The target is a Mop domain-containing protein, or possibly one domain of it. The site considered here combines its N-terminal loop, several strands and the neighbouring helices and loops.

Target sequence: MKISARNQIVGKVSEIKNGPVNSEVIVATTGGDQIVSVITNSAVVSLGLKVGSEAVCIFKAQSVLLAKADIALAVSARNKIKGTISEIKDGAVNCEVIIATAGGLNVTAIVTEDAKKELSLAKGDTVYAIIKASSILVGAN

The starting design is a 77-residue minibinder with no reliably modelled position on the target: SKKYSGLSRDEKFKVLARLVREAAERDGDEDADDDIKVKEGYKKSPAAFQNLIDWLRDWADEFPEDFSEEFKAFLNS

Co-folded model of the target and the binder:
């Protein structure tokens, strides 16, 4: 069991959309993937984030939902990252699933063994990693 | 009174960093120092630090077994 966030993705801030309390920060990876985070306006200021800033997006593997590509998704989550399952590491209760995007990004999910069975997850499957923007911290690098 | 009440934000971050490192050593987690460096940006203001604490509380609520009893007490102080 690891306490550090399993997903730590480096990129550059491509957009900041300021709201009244929170801001949406969009980070673009060199491979063309985009990660959307929602953090407080105070965090944006404290971190000195601006368009062009190098940033690290961090989120827990437990915060990643997996869905098959052929499922009609009425999900409003800001992050829907298409990829291919490259590895499944089974455990007693949970399994670790690693998803590779076309842009070379790896995303790690932890799902229950029951969810793996219900979704029929297998290496080579095309899936979407679904992450709420509020579940992603962004750090300045 | 609570064990961590009265600590400055910097002192609280030092406690957080120690708790992360202790958990990492037990679990063989080699990513802890990089994880802590990312989180350091959040100690710069009270609101940013609260954002980090709330993020960790959500994790501890969902997966309490990932956190020691001291860690959970710290997050709820």
């Amino acid at each position: 069991m690891k306490i550090s966030a399993r997903n730590q993705i480096v990129g550059k801030v491509s957009e900041i959309k300021n709201g009244p309390v929170n801001s949406e920060v969009i980070v673009a990876t060199t491979g063309g993937d985009q990660i959307v985070s929602v953090i407080t306006n105070s965090a944006v200021v404290s971190l000195g984030l601006k368009v062009g800033s190098e940033a690290v997006c961090i989120f827990k593997a437990q915060s990643v939902l997996l869905a098959k590509a052929d499922i009609a998704l009425a999900v409003s989550a800001r992050n829907k990252i298409k990829g291919t399952i490259s590895e499944i590491k089974d455990g007693a209760v949970n399994c670790e699933v690693i998803i590779a995007t076309a842009g070379g990004l790896n995303v790690t999910a932890i799902v229950t063994e029951d969810a793996k069975k219900e979704l029929s997850l297998a290496k080579g499957d095309t899936v979407y990693a679904i992450i709420k923007a509020s579940s992603i911290l962004v750090g300045a690098n | 009174s609570k064990k961590y009440s009265g600590l400055s934000r910097d002192e609280k971050f030092k406690v957080l960093a120690r708790l992360v490192r202790e958990a990492a050593e037990r679990d063989g987690d080699e990513d802890a120092d990089d994880d802590i460096k990312v989180k350091e940006g959040y100690k710069k203001s009270p609101a940013a630090f609260q954002n980090l604490i709330d993020w960790l509380r959500d994790w501890a609520d969902e997966f309490p077994e990932d956190f020691s009893e001291e860690f959970k007490a710290f997050l709820n102080s």

Every structure and outcome here is computed, with no affinity measurement behind it. Each mutant is made from, and compared with, the best binder so far, called the incumbent.

The first mutant, glycine 41 to glutamine with phenylalanine 63 to aspartate, is predicted to lose affinity. The changes sit in the binder's second helix and the loop after its third. Neither design docks convincingly, so contacts cannot explain the loss.

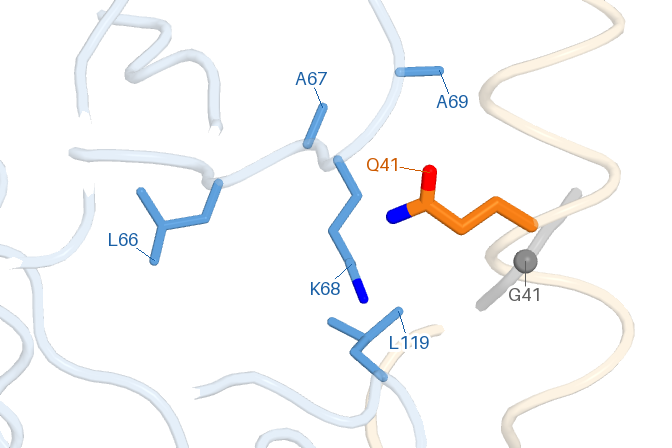
Glycine 41 to glutamine, with the old binder overlaid on the new pose, old side chain gray, new one orange, and target Leu66, Ala67, Lys68, Ala69 and Leu119 blue. Throughout, dashed lines are the polar contacts of just the one model drawn; the description keeps to bonds found in a majority of the models.

Changing aspartate 31 to asparagine leaves predicted affinity about the same. The neutral amide, in the second helix, grazes target Ser4 and Gln8, but the starting design remains the incumbent.

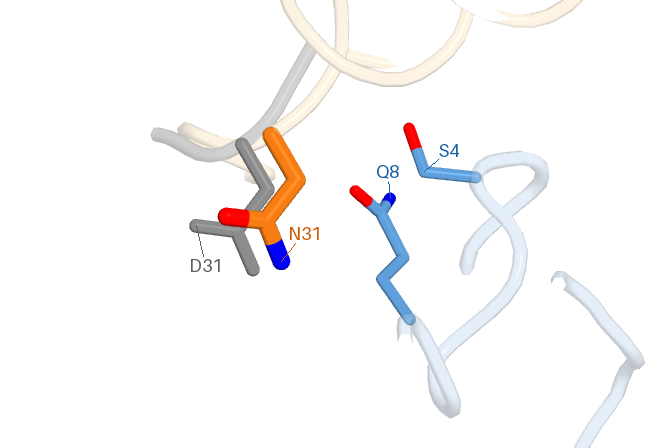
Aspartate 31 to asparagine, with target Ser4 and Gln8.

The valine 38 to tyrosine mutant is modelled as the weaker binder. It adds a large ring to the second helix, but without a trustworthy pose the cause stays unknown.

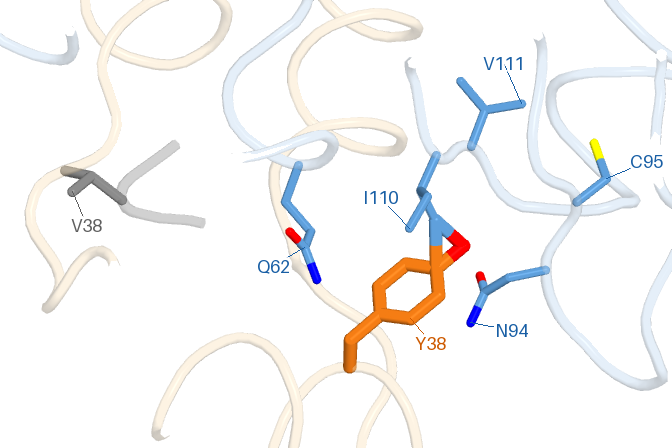
Valine 38 to tyrosine, with the old binder overlaid on the new pose near target Gln62, Asn94, Cys95, Ile110 and Val111.

Phenylalanine 71 to glutamine seems to hurt predicted binding. The fourth helix trades an aromatic ring for a polar amide, and again there are no dependable contacts to interpret.

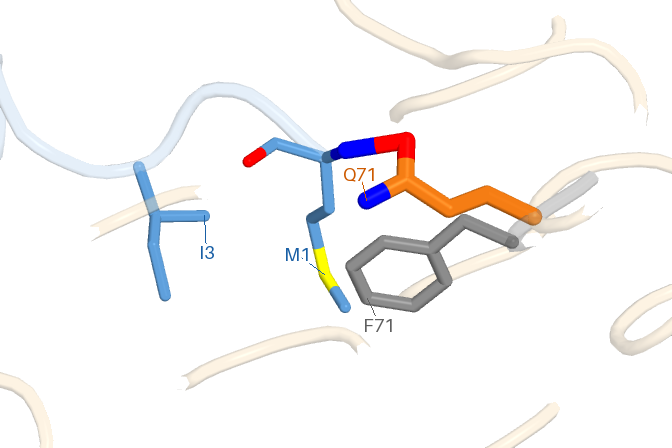
Phenylalanine 71 to glutamine, with target Met1 and Ile3.

The aspartate 66 to histidine mutant is expected to perform worse than the incumbent. A binder loop loses a negative charge, but docking is too uncertain to show why that matters.

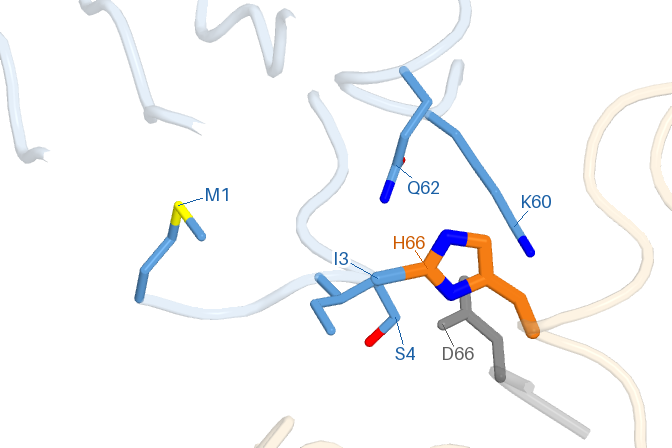
Aspartate 66 to histidine, with target Met1, Ile3, Ser4, Lys60 and Gln62.

The mutant combining aspartate 34 to serine, lysine 39 to tyrosine and glycine 41 to glutamine is predicted to gain affinity and becomes the incumbent. The second helix now has a defined place on the target. Its Ser34 hydrogen-bonds to target Gln8, and its Tyr39 rests on target Leu137, a hydrophobic partner suited to a ring. Binder Gln41 lies against target Leu47, Gly139 and Ala140, bonding to the backbone of the last. No single change can take the credit, and Gln41 also features in the earlier losing pair.

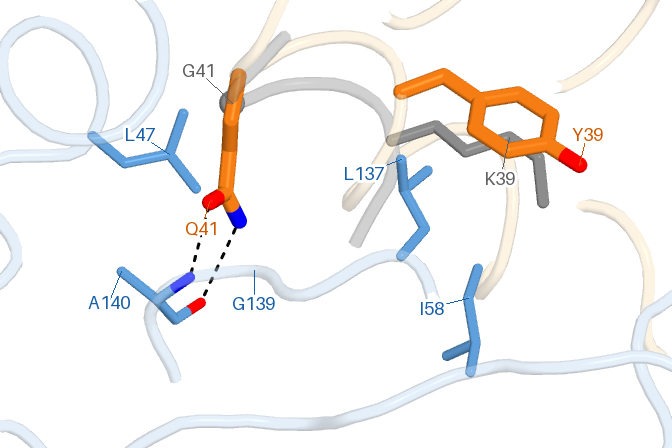
Glycine 41 to glutamine and lysine 39 to tyrosine, with target Leu47, Ile58, Leu137, Gly139 and Ala140.

Changing alanine 48 to isoleucine and asparagine 51 to glutamate, both in the third helix, keeps computed affinity roughly level. The isoleucine reaches beyond target Ala43 to Ser42 and Ser46, while the glutamate keeps the hydrogen bonds to target Thr40 but leaves Ile39. Binder Tyr42 also loses target Ala43, and binder Ser45 its bond to target Ser46. Gains and losses may cancel, and neither change is kept.

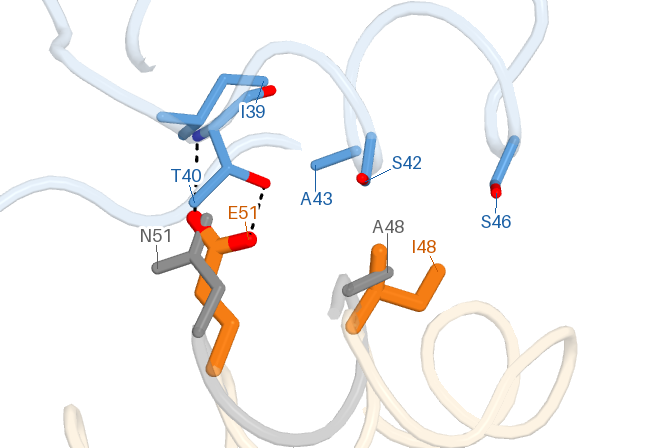
Asparagine 51 to glutamate and alanine 48 to isoleucine, with target Ile39, Thr40, Ser42, Ala43 and Ser46.

With phenylalanine 63 to aspartate alone, the mutant is the stronger predicted binder and takes over. The old ring lies against target Lys60 and Gln62. Aspartate keeps the glutamine contact and forms a salt bridge with the lysine, the likely source of the gain. This change too belongs to the first losing pair, so its value may depend on an already positioned binder.

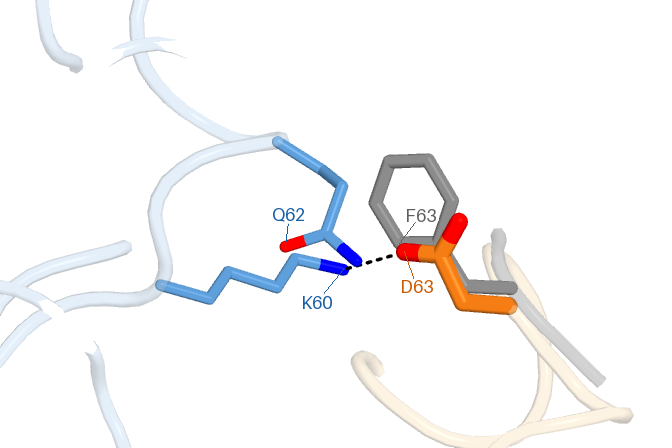
Phenylalanine 63 to aspartate, with target Lys60 and Gln62.

Aspartate 31 to asparagine with alanine 47 to glutamate seems to help modelled binding, and both are carried forward. Binder residue 31 only brushes target Ser4 and Gln8 in either form. In the third helix, the alanine scarcely reaches target Thr40 and Ser42, whereas the longer glutamate settles against that serine. Binder Asn51 also gains contact with target Ile39. This points toward the glutamate, though it is never tested alone.

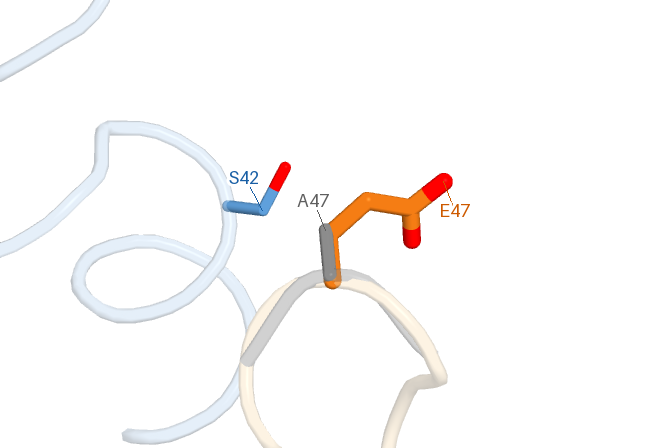
Alanine 47 to glutamate, with target Ser42.

The mutant pairing aspartate 29 to asparagine with glutamine 41 to alanine is predicted to lose a great deal of affinity, and it no longer docks reliably. In the incumbent, loop residue Asp29 touches target Lys2 and Ser4, hydrogen-bonding to that serine and to the backbone of target Ile3 and Ser4. An amide may accept those bonds less well, while alanine cannot reproduce the glutamine's bond to target Ala140. Either loss could be responsible.

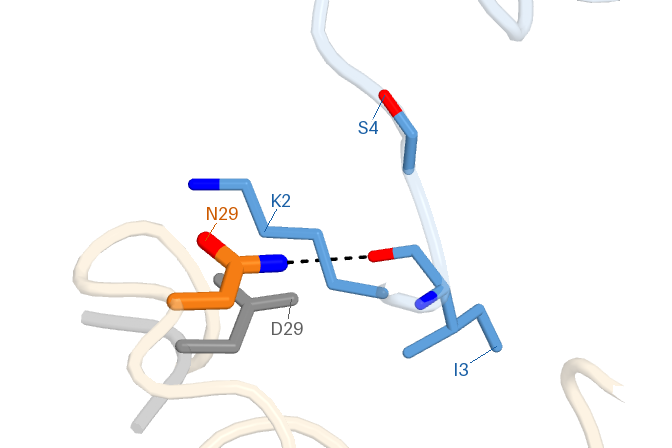
Aspartate 29 to asparagine, with target Lys2, Ile3 and Ser4.

Changing tyrosine 42 to aspartate sharply lowers predicted affinity and leaves the pose uncertain. This second-helix tyrosine nestles among target Ala43, Leu47, Leu137 and Val138 and bonds to the valine's backbone. A short, charged side chain probably leaves this hydrophobic patch unfilled and is costly to bury.

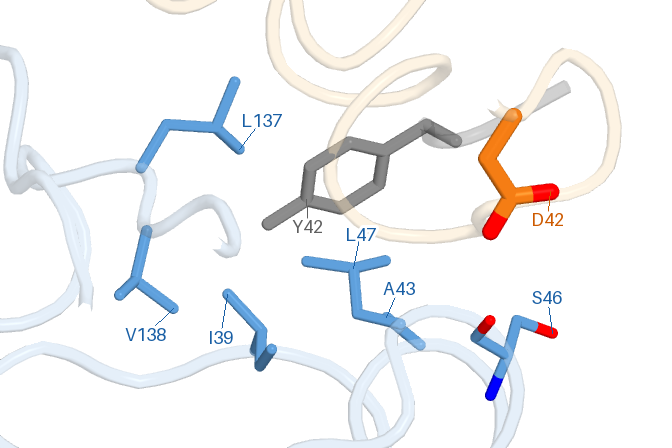
Tyrosine 42 to aspartate, overlaid on the earlier pose, with target Ile39, Ala43, Ser46, Leu47, Leu137 and Val138.

The mutant carrying asparagine 51 to serine, leucine 52 to asparagine and aspartate 63 to tyrosine is modelled as a far weaker binder, with no settled pose. Serine may be too short to hold target Ile39 and Thr40, and tyrosine cannot form the salt bridge to target Lys60. The leucine only skims target Leu137 but might support the binder's fold. These effects cannot be separated.

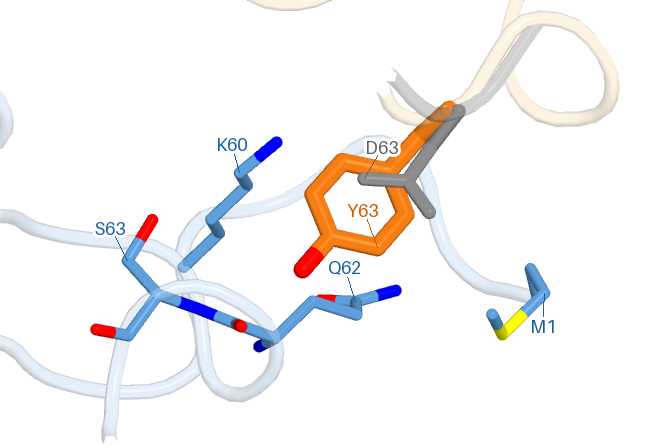
Aspartate 63 to tyrosine, overlaid on the earlier pose, with target Met1, Lys60, Gln62 and Ser63.

Leucine 52 to tyrosine seems to hurt predicted binding badly. Either side chain makes only glancing contact with target Leu137, and the losses appear elsewhere. Binder Asp29 loses its bond to the target's Ile3 backbone, and binder Trp55 and Trp59 part from target Ile58 and Ser4, respectively. The bulky ring plausibly disturbs how the third helix sits within the binder.

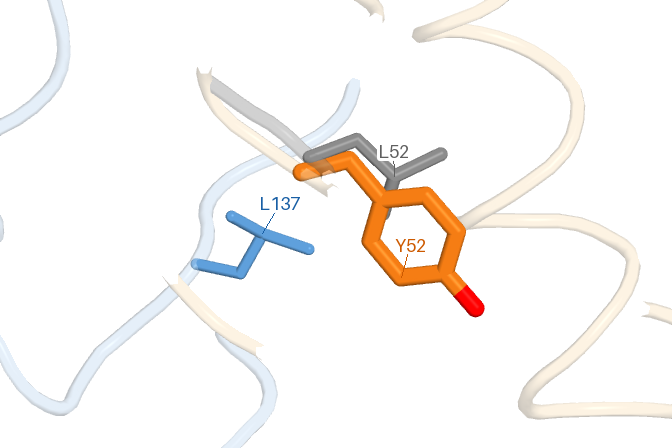
Leucine 52 to tyrosine, with target Leu137.

The mutant with aspartate 35 to valine and tryptophan 55 to phenylalanine is computed to perform worse than the incumbent. Valine, in the second helix, still touches target Ser4 but gives up hydrogen bonds to target Gln8 and the Ala5 backbone. Phenylalanine stays against target Ser135 and Leu137 and trades Ile58 for Ile136, but lacks the indole NH that bonds to the serine's backbone. Binder Trp59 also leaves target Ser4. The missing hydrogen bonds are a likely cost.

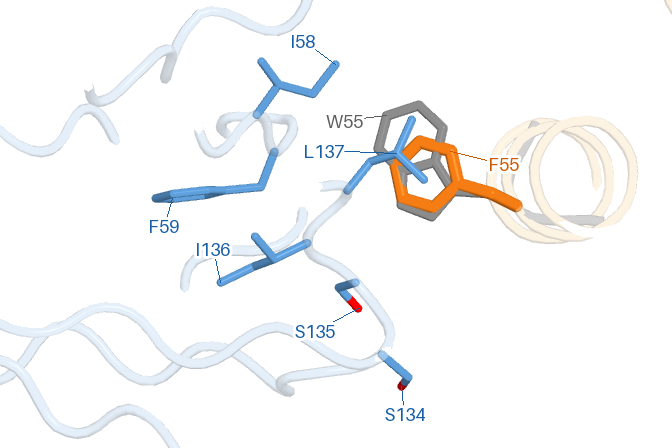
Tryptophan 55 to phenylalanine, with target Ile58, Phe59 and Ser134 through Leu137.

The serine 45 to aspartate mutant is predicted to gain affinity and becomes the incumbent. This loop position exchanges a hydrogen bond to target Ser46 for faint contact with target Ser42 and Ser46, and binder Lys44 loses its packing against the latter. The contacts do not explain the gain.

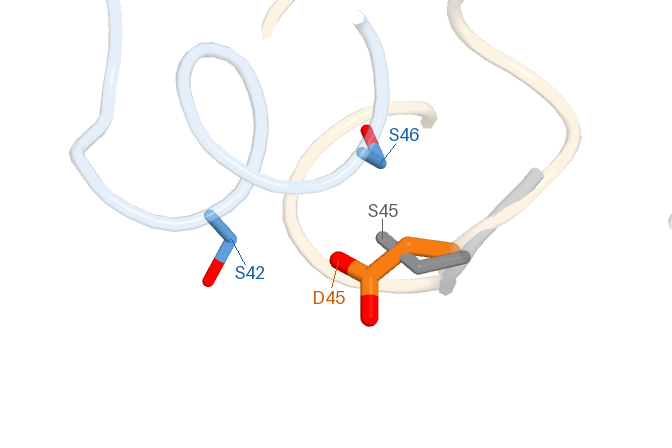
Serine 45 to aspartate, with target Ser42 and Ser46.

Changing serine 34 to glutamate, aspartate 45 to serine and aspartate 63 to phenylalanine greatly lowers computed affinity. Binder residue 34 loses its bond to target Gln8, and target Lys60 loses its salt bridges to both binder Glu62 and residue 63. Restored contacts with target Ser46 and Ala5 do not compensate. Because two favorable changes are reversed together, the glutamate's own effect is unclear.

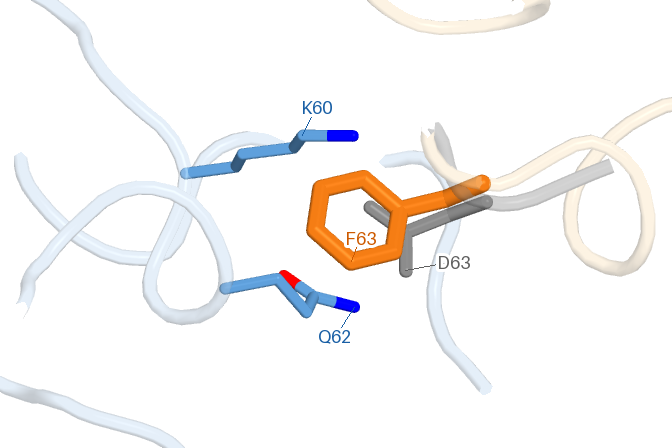
Aspartate 63 to phenylalanine, with target Lys60 and Gln62.

With aspartate 35 to valine and asparagine 51 to glutamate, the mutant is the weaker predicted binder. Glutamate preserves the contacts with target Ile39 and Thr40. Valine meets target Ser4 and Ile58, and binder Trp59 gains target Ala5, but the bonds to target Ala5 and Gln8 vanish again. Both valine 35 mutants thus suggest that this position is better served by hydrogen bonding, although neither isolates it.

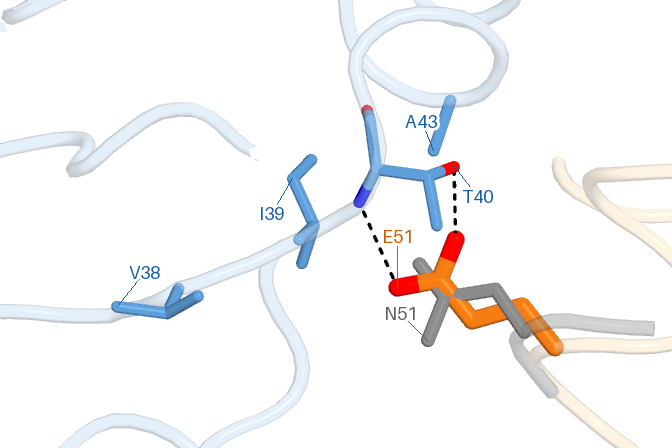
Asparagine 51 to glutamate, with target Val38, Ile39, Thr40 and Ala43.

Leucine 52 to methionine seems neutral for predicted binding and is not kept. Contact with target Leu137 remains marginal, and binder Asp27 picks up target Met1. A flexible hydrophobic chain near leucine's size apparently fits where tyrosine does not.

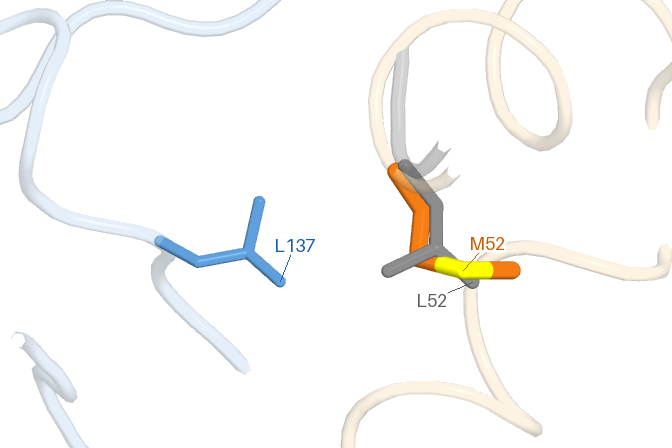
Leucine 52 to methionine, with target Leu137.

The mutant with glutamine 41 to phenylalanine and lysine 44 to glutamate is expected to perform far worse than the incumbent. The ring still meets target Leu47 and Ala140, but loses Gly139 and the backbone hydrogen bond. Binder residue 44, late in the second helix, loses its slight touch on target Ser46. The missing bond may matter, as may the added negative charge beside binder Asp45.

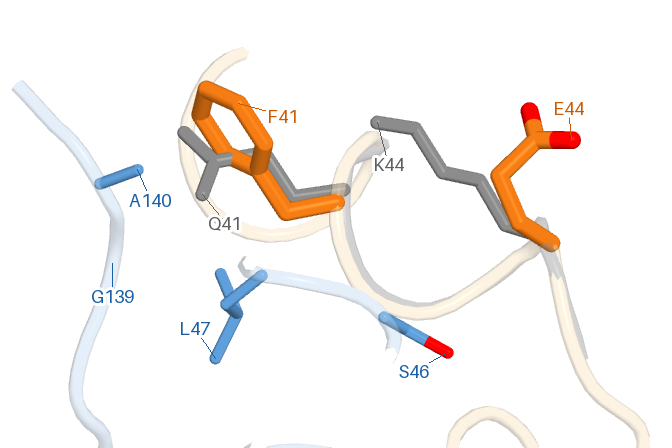
Glutamine 41 to phenylalanine and lysine 44 to glutamate, with target Ser46, Leu47, Gly139 and Ala140.

The best design overall is the incumbent established by serine 45 to aspartate. It differs from the start by Asn31, Ser34, Tyr39, Gln41, Asp45, Glu47 and Asp63, and is predicted to bind far better, with a confidently modelled interface.

Final sequence: SKKYSGLSRDEKFKVLARLVREAAERDGDENADSDIKVYEQYKKDPEAFQNLIDWLRDWADEDPEDFSEEFKAFLNS

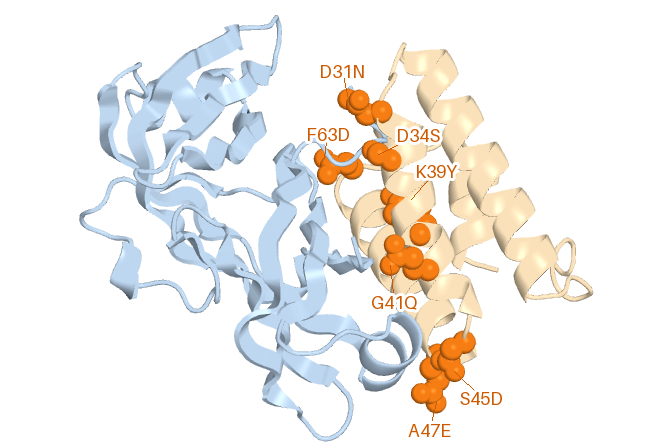
The final complex, with the target pale blue, the binder pale orange and side chains that differ from the start as orange spheres.

The predictions favor a binder that covers the target's hydrophobic surface around Leu47, Ile58 and Leu137, mainly with aromatic rings. Binder Tyr42 has the clearest support, and is joined there by Val38, Tyr39 and Trp55. Binder Ala23, Trp59, Phe67 and Phe71 form another nonpolar cluster around target Ile3.

Around that packing, they favor side chains that hydrogen-bond to the target's backbone: binder Asp29, Asp35, Gln41 and Asn51, though the evidence for each comes from combined changes. Binder Ser34 and Glu47 add bonds to target Gln8 and Ser42. Target Lys60 is best met by acidic groups, here binder Glu62 and Asp63, and aspartate is also preferred at binder position 45, for unclear reasons.

On the binder, the predictions argue against aspartate at 42, aromatic rings in place of Asp63, and trading backbone hydrogen bonds for nonpolar contact. Position 52 is best left as leucine or methionine, since tyrosine there is costly even though it hardly meets the target.